Engineer: This site on a putative bacterial pterin-4-alpha-carbinolamine dehydratase has an exposed strand edge beside a helix. How does a minibinder satisfy those backbone hydrogen-bonding groups while covering a mix of greasy and polar side chains?

The target sequence: MHSLRNKRCLPCEGGVPKLSLEAAKAQIQHLSDGWQLNKDGTEIVGSFSFNDFHESMGFANAVAFVANTEGHHPVLSVAWASCEVRYWTHAIHGLSENDFICAAKIDALYEQYEAPPPVCAIA

The starting binder: GFRYKYEKKGEKDPHLTIEWLDDDPNYVLFIPYTKDEVILSGYEINPETGTLKLLEQETINLN

A model of the two together, with the target as the first chain:
């Protein structure tokens, strides 16, 4: 099974396919429950919760790293205990697979945040 | 490049919205912060050498 988070974004200037609403609905099933598709199927918005501003900003910087690494950037809205990540593909005025690839990588960041800290194993 | 907007609405939580102006893979945004301010720092990374050059910086007062 091919995971979205293991894929790389395609360059947007080369003309990525625009997803239909039905295709976008299928793709969002591979993301965490925090992601929502807008009515027109042109944007996805992920909502992430934290305990304080330091965690929210740490997440925002990690998202910025994913965006830069993939060459595909969201709109970020950062509050004291939450971060909202909005993705769409500007060149096509809608959603491409790139939006879902990046969203899946951001889910991986949040999974890492939610994971319990490692403990020293008694060998 | 980037664009930002800091919104402090009455009953709504204050929030900072950040948007990249393009998808340049050699543009890196770092966002240092304290409880009082956020510093949006945009750099160009040289892909040959890995060196960073500061291109722009905006300081946002949160109070």
């Amino acid at each position: 099974m091919h995971s979205l988070r293991n894929k790389r974004c395609l360059p947007c200037e080369g003309g990525v396919p625009k997803l239909s609403l039905e295709a976008a609905k299928a793709q969002i099933q591979h993301l965490s429950d925090g992601w929502q598709l807008n009515k027109d199927g042109t944007e996805i918005v992920g909502s992430f919760s934290f305990n304080d501003f330091h965690e929210s900003m740490g997440f925002a910087n990690a998202v910025a790293f994913v965006a830069n690494t993939e060459g595909h950037h969201p709109v970020l809205s950062v509050a004291w205990a939450s971060c909202e990540v909005r993705y769409w593909t500007h060149a096509i005025h809608g959603l491409s697979e790139n939006d879902f690839i990046c969203a899946a990588k951001i889910d991986a960041l949040y999974e890492q945040y939610e994971a319990p800290p490692p403990v020293c194993a008694i060998a | 490049g980037f664009r930002y907007k800091y919104e402090k609405k009455g009953e709504k939580d204050p929030h900072l919205t950040i948007e990249w102006l393009d998808d340049d893979p050699n543009y890196v945004l770092f966002i240092p912060y304290t409880k009082d301010e956020v510093i949006l720092s945009g750099y160009e990374i040289n892909p040959e050498t890995g060196t960073l050059k500061l291109l722009e910086q905006e300081t946002i007062n949160l109070n």

Analyst: All structures and outcomes here are computed, with each mutation's effect inferred from a predicted interface rather than measured. Initially, the binder's Leu16 and Ile18 pair backbone to backbone with target Val78 and Leu76, while its Trp20, Ile31 and Tyr33 lie against the helix.

Engineer: Each mutant changes the binder, starting from the best design so far. What about histidine in place of Trp20 and serine in place of Ile31?

Analyst: Predicted binding is greatly reduced, with no reliable docking. Trp20 covers target Ala64, His73, Pro74 and Leu76, and Ile31 covers target Met57 and Asn61. Smaller, polar replacements probably leave both patches poorly filled.

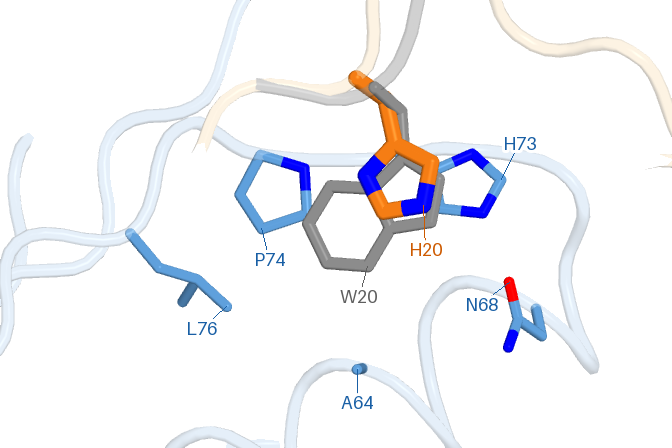
Histidine in place of Trp20 near target Ala64, His73 and Leu76, with the old side chain gray, the new one orange and target residues blue. Each close-up shows one of several predicted models, with close polar atoms joined by dashes; the text follows the consensus of the predictions, so the two can differ.

Engineer: Histidine in place of Leu16, with glutamate in place of Leu62?

Analyst: That comes out far behind in the prediction. His16 keeps the backbone bond to target Val78, and both new residues touch target Phe53, which Leu62 covered before. That aromatic ring may prefer nonpolar neighbors.

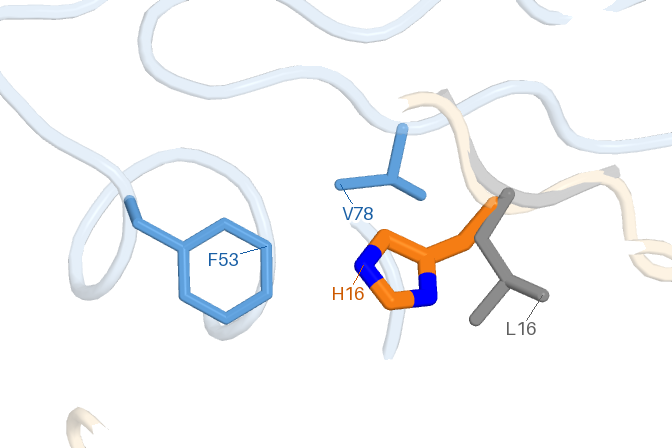
Histidine in place of Leu16, beside target Phe53 and Val78.

Engineer: Glutamine in place of Glu19 and valine in place of Phe30?

Analyst: Predicted binding is essentially unchanged. Gln19 rests on target Val75 as glutamate does, suggesting the charge matters little, and either residue at 30 only grazes target Asn61. Neither is kept.

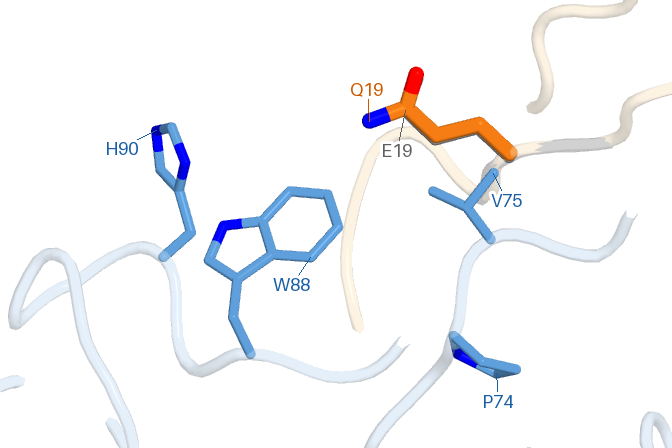
Glutamine in place of Glu19, near target Pro74, Val75 and His90.

Engineer: And glutamine in place of Glu19 again, with serine in place of Leu16?

Analyst: The pair is predicted to be strongly deleterious, and the binder finds no convincing position. Since Gln19 is tolerated in the previous mutant, suspicion falls on Ser16. Serine could still supply the backbone bond to target Val78, but offers little hydrophobic surface to support the pairing.

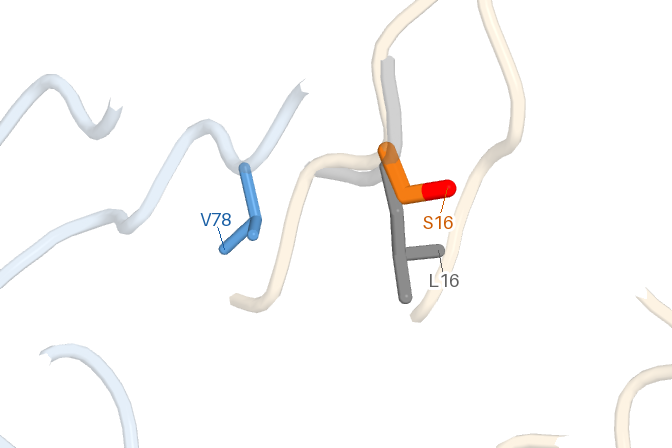
Serine in place of Leu16, opposite target Val78.

Engineer: What of aspartate in place of Tyr27 and glycine in place of Val38?

Analyst: Predicted binding is sharply reduced, leaving the arrangement uncertain. Val38 sits against target Met57, whereas Tyr27 only brushes target Asn68. Glycine removes that methionine contact, and both mutations could weaken the binder's own strands.

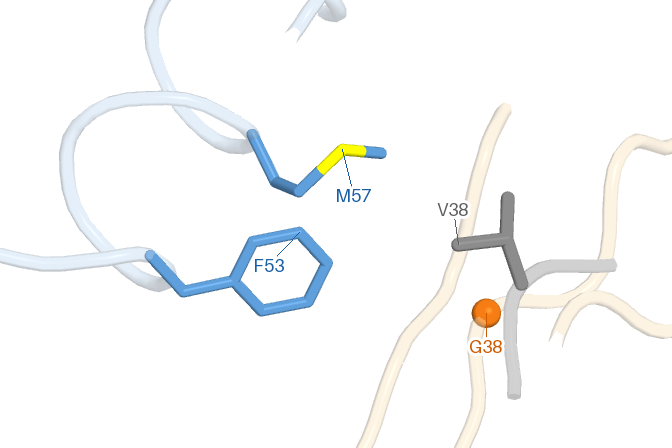
Glycine in place of Val38, overlaid on the earlier design's pose near target Phe53 and Met57.

Engineer: Valine in place of Pro14, with asparagine in place of Asp23?

Analyst: This mutant comes out ahead in the prediction and becomes the best design so far. Pro14 hardly reaches the target, but Val14, which suits a strand, nestles against target Phe53 and Trp80. Asn23 keeps a hydrogen bond to target His73 and adds one to target Glu13, which aspartate might repel. The binder's Lys12 also gains target Trp80, and its Leu16 gains target Met57. Either mutation could be responsible.

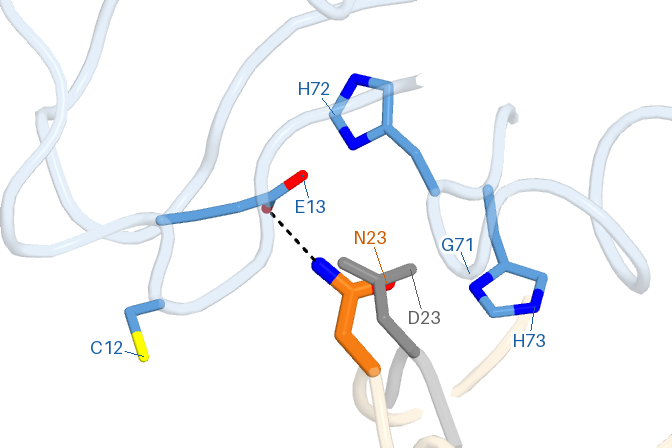
Asparagine in place of Asp23, near target Glu13, His72 and His73.

Engineer: Tyrosine in place of Leu16 and tryptophan in place of Val38?

Analyst: Predicted binding is much reduced, and no dependable complex emerges. Both original side chains touch target Met57, so two large rings may crowd the same space.

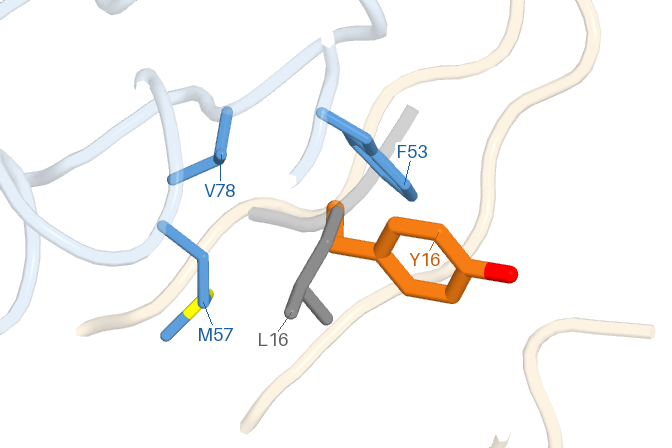
Tyrosine in place of Leu16, near target Phe53, Met57 and Val78.

Engineer: How about lysine in place of both Glu11 and Val14, leucine in place of Thr17 and glutamate in place of Asn23?

Analyst: The prediction puts it far behind. Position 11 still just skims target Trp80, and Leu17 adds contact with target Val75 and Ser77. However, Lys14 trades packing on target Trp80 for a backbone bond, and Glu23 loses the bond to target Glu13. Charge beside the aromatic patch, or acid near acid, may be costly.

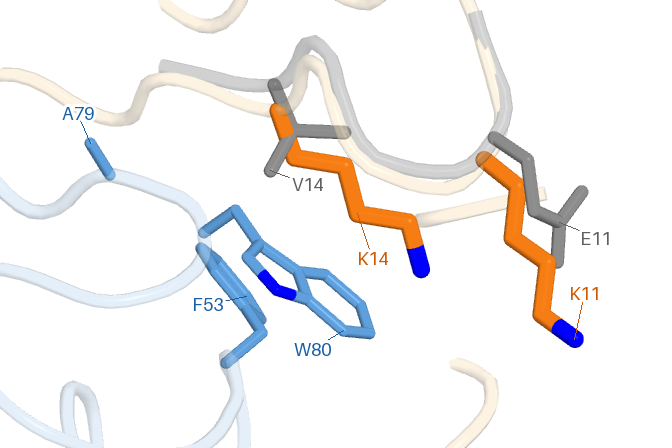
Lysine in place of Val14 and Glu11, near target Phe53 and Trp80.

Engineer: Phenylalanine in place of Glu19 and isoleucine in place of Trp20?

Analyst: These are predicted to be very deleterious, with no trustworthy docking. Isoleucine probably cannot replace the broad ring spanning target Ala64, Ala67, His73, Pro74 and Leu76, though Phe19, at the position facing target Val75, may contribute.

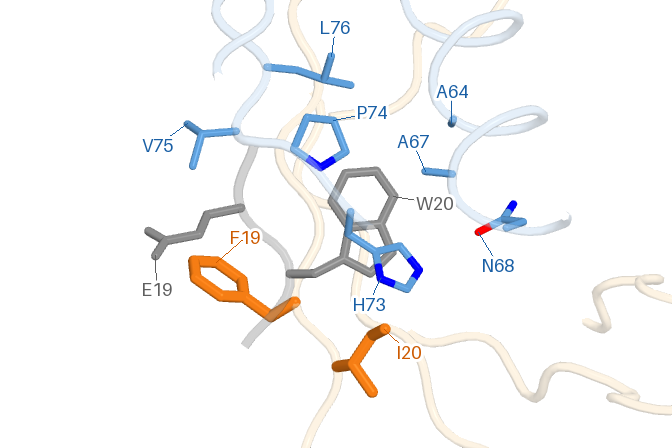
Isoleucine in place of Trp20 and phenylalanine in place of Glu19, overlaid on the earlier design's pose near target Ala64, Pro74 and Val75.

Engineer: Tyrosine in place of Val14, plus glutamate in place of Asp22?

Analyst: Predicted binding is reduced. Tyr14 retains target Phe53 and Trp80, and position 22 remains marginal. Despite gains elsewhere, the binder's Leu16 leaves target Met57 and its Tyr33 leaves target Gly58, so the larger ring may shift the binder.

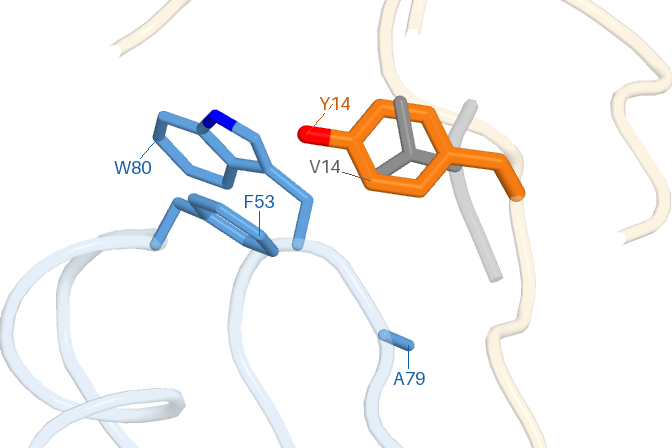
Tyrosine in place of Val14, beside target Phe53 and Trp80.

Engineer: Tyrosine in place of Leu16, this time with isoleucine in place of Leu29?

Analyst: It falls far behind in the prediction. Tyr16 touches target Met57 and Val78, and both positions keep their backbone bonds, 29's being to target Asn68. The binder's Tyr33 loses target Gly58, but the contacts hardly explain so large a drop.

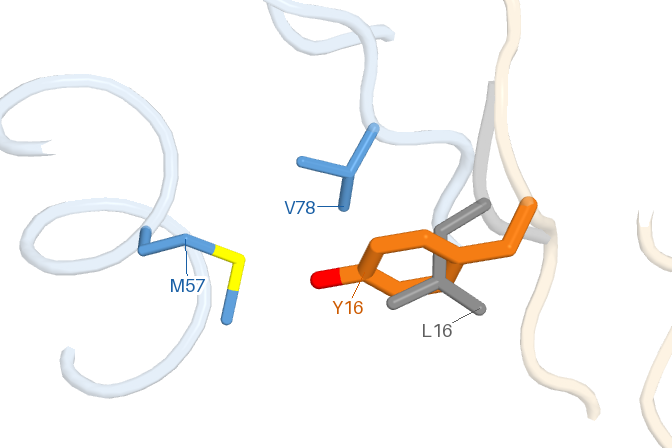
Tyrosine in place of Leu16, beside target Met57 and Val78.

Engineer: Isoleucine in place of Val28 and phenylalanine in place of Ile31?

Analyst: Predicted binding is improved, and both carry forward. Ile28 leans on target Asn68 as valine did. Phe31 keeps the backbone bond to target Asn61 and now lies across target Ala60, Asn61, Ala64 and Leu76, while the binder's Phe30 gains target Phe65. Small alanines plausibly leave room for a ring, although Phe31's effect is not isolated.

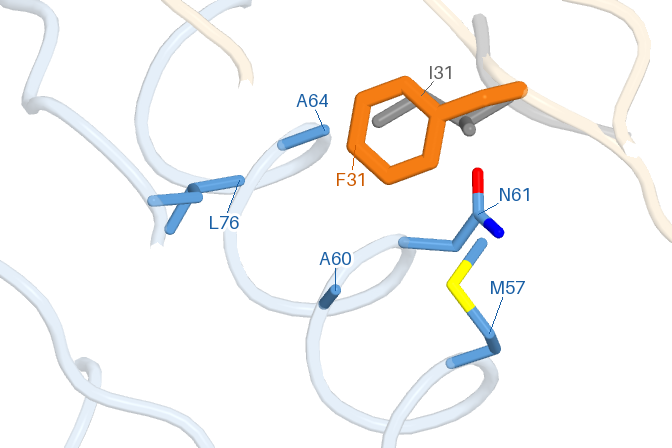
Phenylalanine in place of Ile31, near target Ala60, Asn61, Ala64 and Leu76.

Engineer: Take isoleucine in place of Leu16, tryptophan in place of Thr17, tyrosine in place of Trp20 and asparagine in place of Asp24.

Analyst: Together they are predicted to be strongly deleterious. Ile16 loses target Met57, and Tyr20 retains only target His73 from tryptophan's patch, dropping the hydrogen bond to target Asn68 too. Trp17 reaches target Ser77, apparently without compensating, and Asn24 makes no lasting contact.

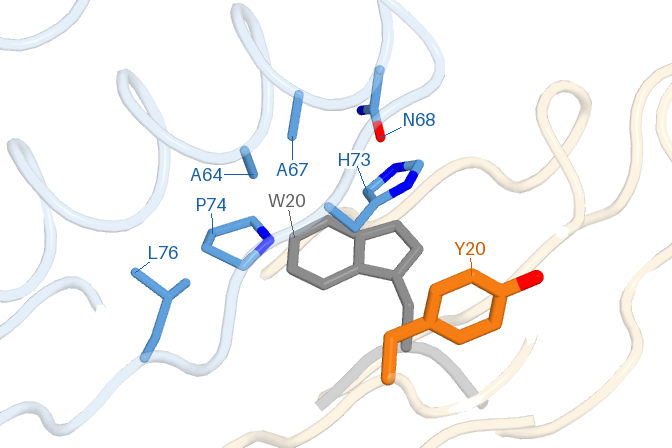
Tyrosine in place of Trp20, near target Ala64, Asn68, His73 and Leu76.

Engineer: What about phenylalanine in place of Trp20, valine in place of Tyr27, tryptophan in place of Tyr33 and isoleucine in place of Leu62?

Analyst: The set is predicted to be neutral and is not kept. Phe20 has no persistent contact, but the binder's Val27 and Leu29 now engage target His73, perhaps compensating. Trp33 covers target His54, Met57 and Gly58 without tyrosine's hydrogen bonds, and Ile62 stays on target Phe53. So Trp20 appears replaceable in some settings.

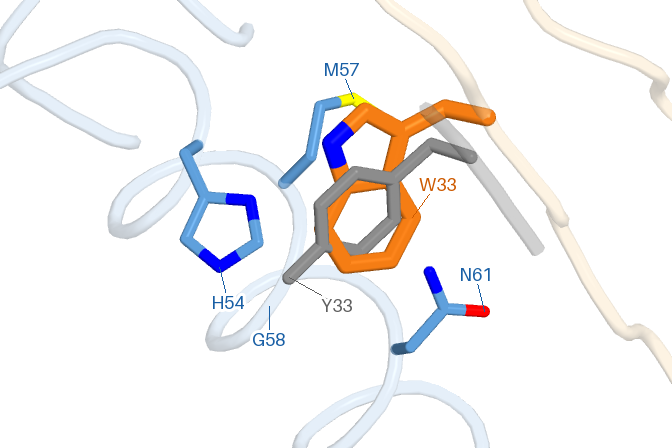
Tryptophan in place of Tyr33, near target His54, Met57 and Gly58.

Engineer: Proline in place of Val14, aspartate in place of Asn23, lysine in place of Ile28 and isoleucine in place of Phe31?

Analyst: This mutant, mostly reversions, comes out behind in the prediction. Pro14 and Asp23 preserve the current contacts, and Lys28 adds a bond to target Asn68's backbone. Ile31 keeps only its backbone bond to target Asn61, making the lost ring packing the likeliest cause.

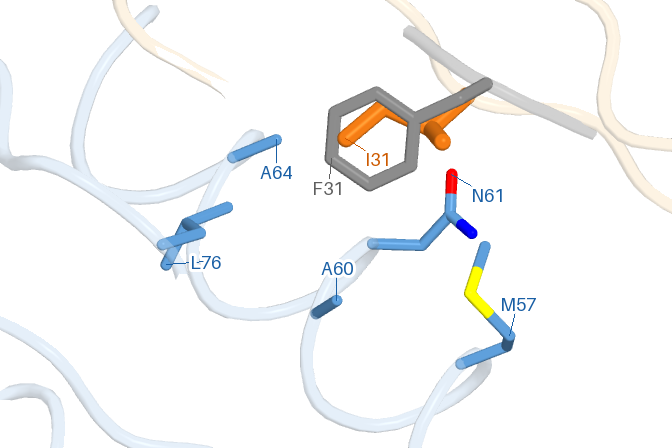
Isoleucine in place of Phe31, near target Ala60, Asn61, Ala64 and Leu76.

Engineer: And asparagine in place of Phe30, histidine in place of Tyr33, lysine in place of Ile45 and proline in place of the binder's Asn61?

Analyst: They are predicted to be beneficial, giving a new best design so far. Asn30 exchanges packing on target Phe65 for a hydrogen bond to target Asn68, a natural amide pairing. The smaller His33 still bonds to target His54 and touches target Met57. Positions 45 and 61 stay off the interface, so any contribution from them is probably indirect.

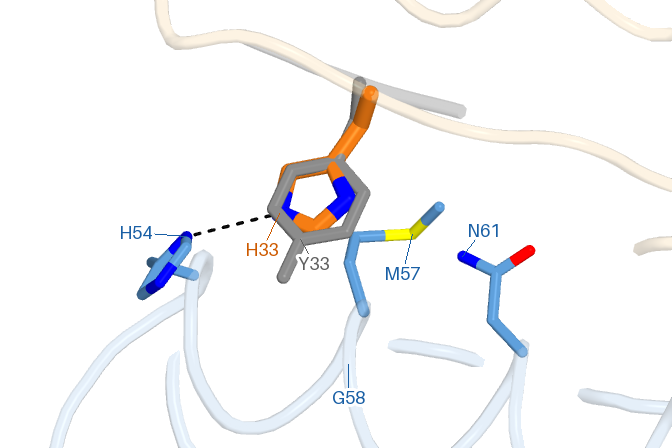
Histidine in place of Tyr33, near target His54 and Met57.

Engineer: Alanine in place of Lys12, with proline in place of Thr17?

Analyst: Predicted binding is greatly reduced. Ala12 still meets target Trp80, and position 17 remains only lightly engaged, so the contacts say little. Proline lacks a backbone NH and may distort the strand between the binder's pairing residues, 16 and 18.

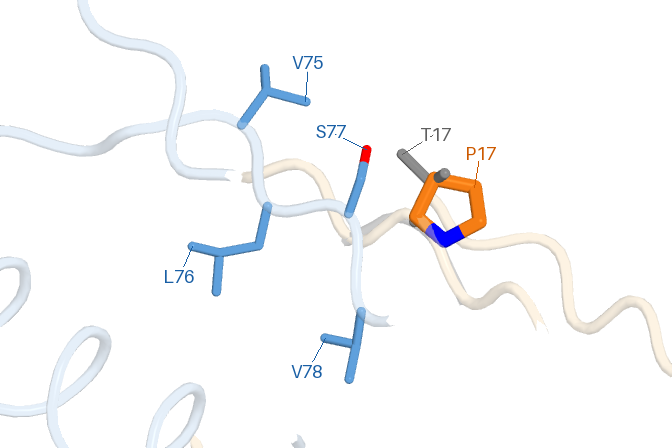
Proline in place of Thr17, alongside target Leu76, Ser77 and Val78.

Engineer: Phenylalanine in place of Leu29 and tyrosine in place of Phe31?

Analyst: The prediction places this one behind. Phe29 keeps the backbone bond to target Asn68, and Tyr31 keeps the ring contacts while adding a bond to target Ala60's backbone. Yet the binder's Trp20 loses target Asn68 and Leu76, bonding to target His73 instead. The added bulk may displace it.

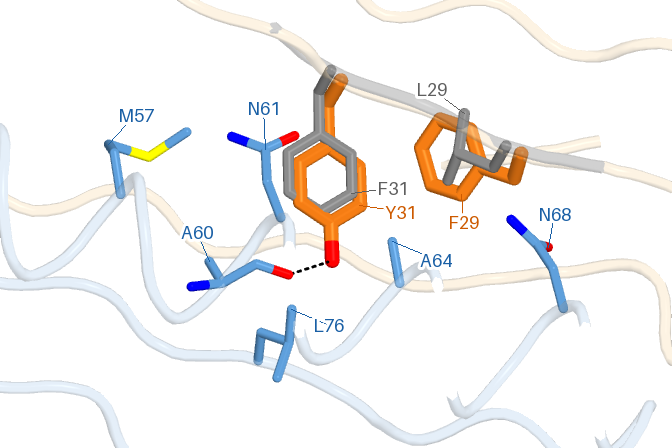
Tyrosine in place of Phe31 and phenylalanine in place of Leu29, near target Ala60, Asn68 and Leu76.

Engineer: Tyrosine in place of Val14, with phenylalanine in place of His15?

Analyst: Here predicted binding is heavily reduced. Tyr14 retains target Phe53 and Trp80, and Phe15 settles on target Ser77, which histidine only grazed. These contacts do not explain the loss, though both mutants containing Tyr14 fare poorly.

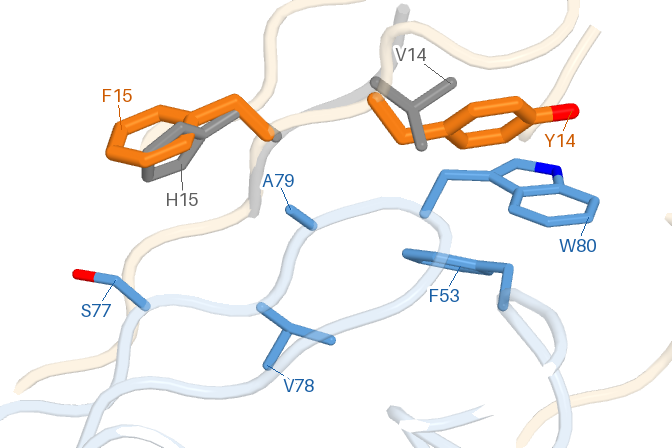
Tyrosine in place of Val14 and phenylalanine in place of His15, near target Phe53, Ser77 and Trp80.

Engineer: Which design is best overall?

Analyst: The one carrying Val14, Asn23, Ile28, Asn30, Phe31, His33, Lys45 and Pro61. It comes out far ahead of the start in the prediction, with a confidently modelled interface.

Its sequence: GFRYKYEKKGEKDVHLTIEWLDNDPNYILNFPHTKDEVILSGYEKNPETGTLKLLEQETIPLN

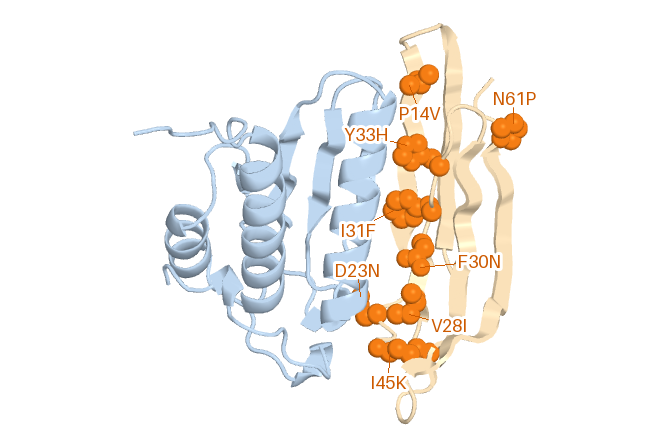
The final complex, with the target pale blue, the binder pale orange and side chains that differ from the start as orange spheres.

Engineer: What does this target want from a binder?

Analyst: The predictions favor a regular strand pairing binder positions 16 and 18 with target Val78 and Leu76. Around it, they favor compact hydrophobic side chains: Val14 against target Phe53 and Trp80, Leu16 and Val38 against target Met57, and Leu62 against target Phe53. Broad rings, Trp20 and Phe31, suit the surface around target Ala64 and Leu76, while polar Asn30 and His33 meet target Asn68 and His54.

They disfavor mutants with polar or bulky residues at 16, tyrosine or lysine at 14, proline at 17, glycine or tryptophan at 38, or histidine or isoleucine at 20. Because the mutations come in groups, each of these preferences is an inference.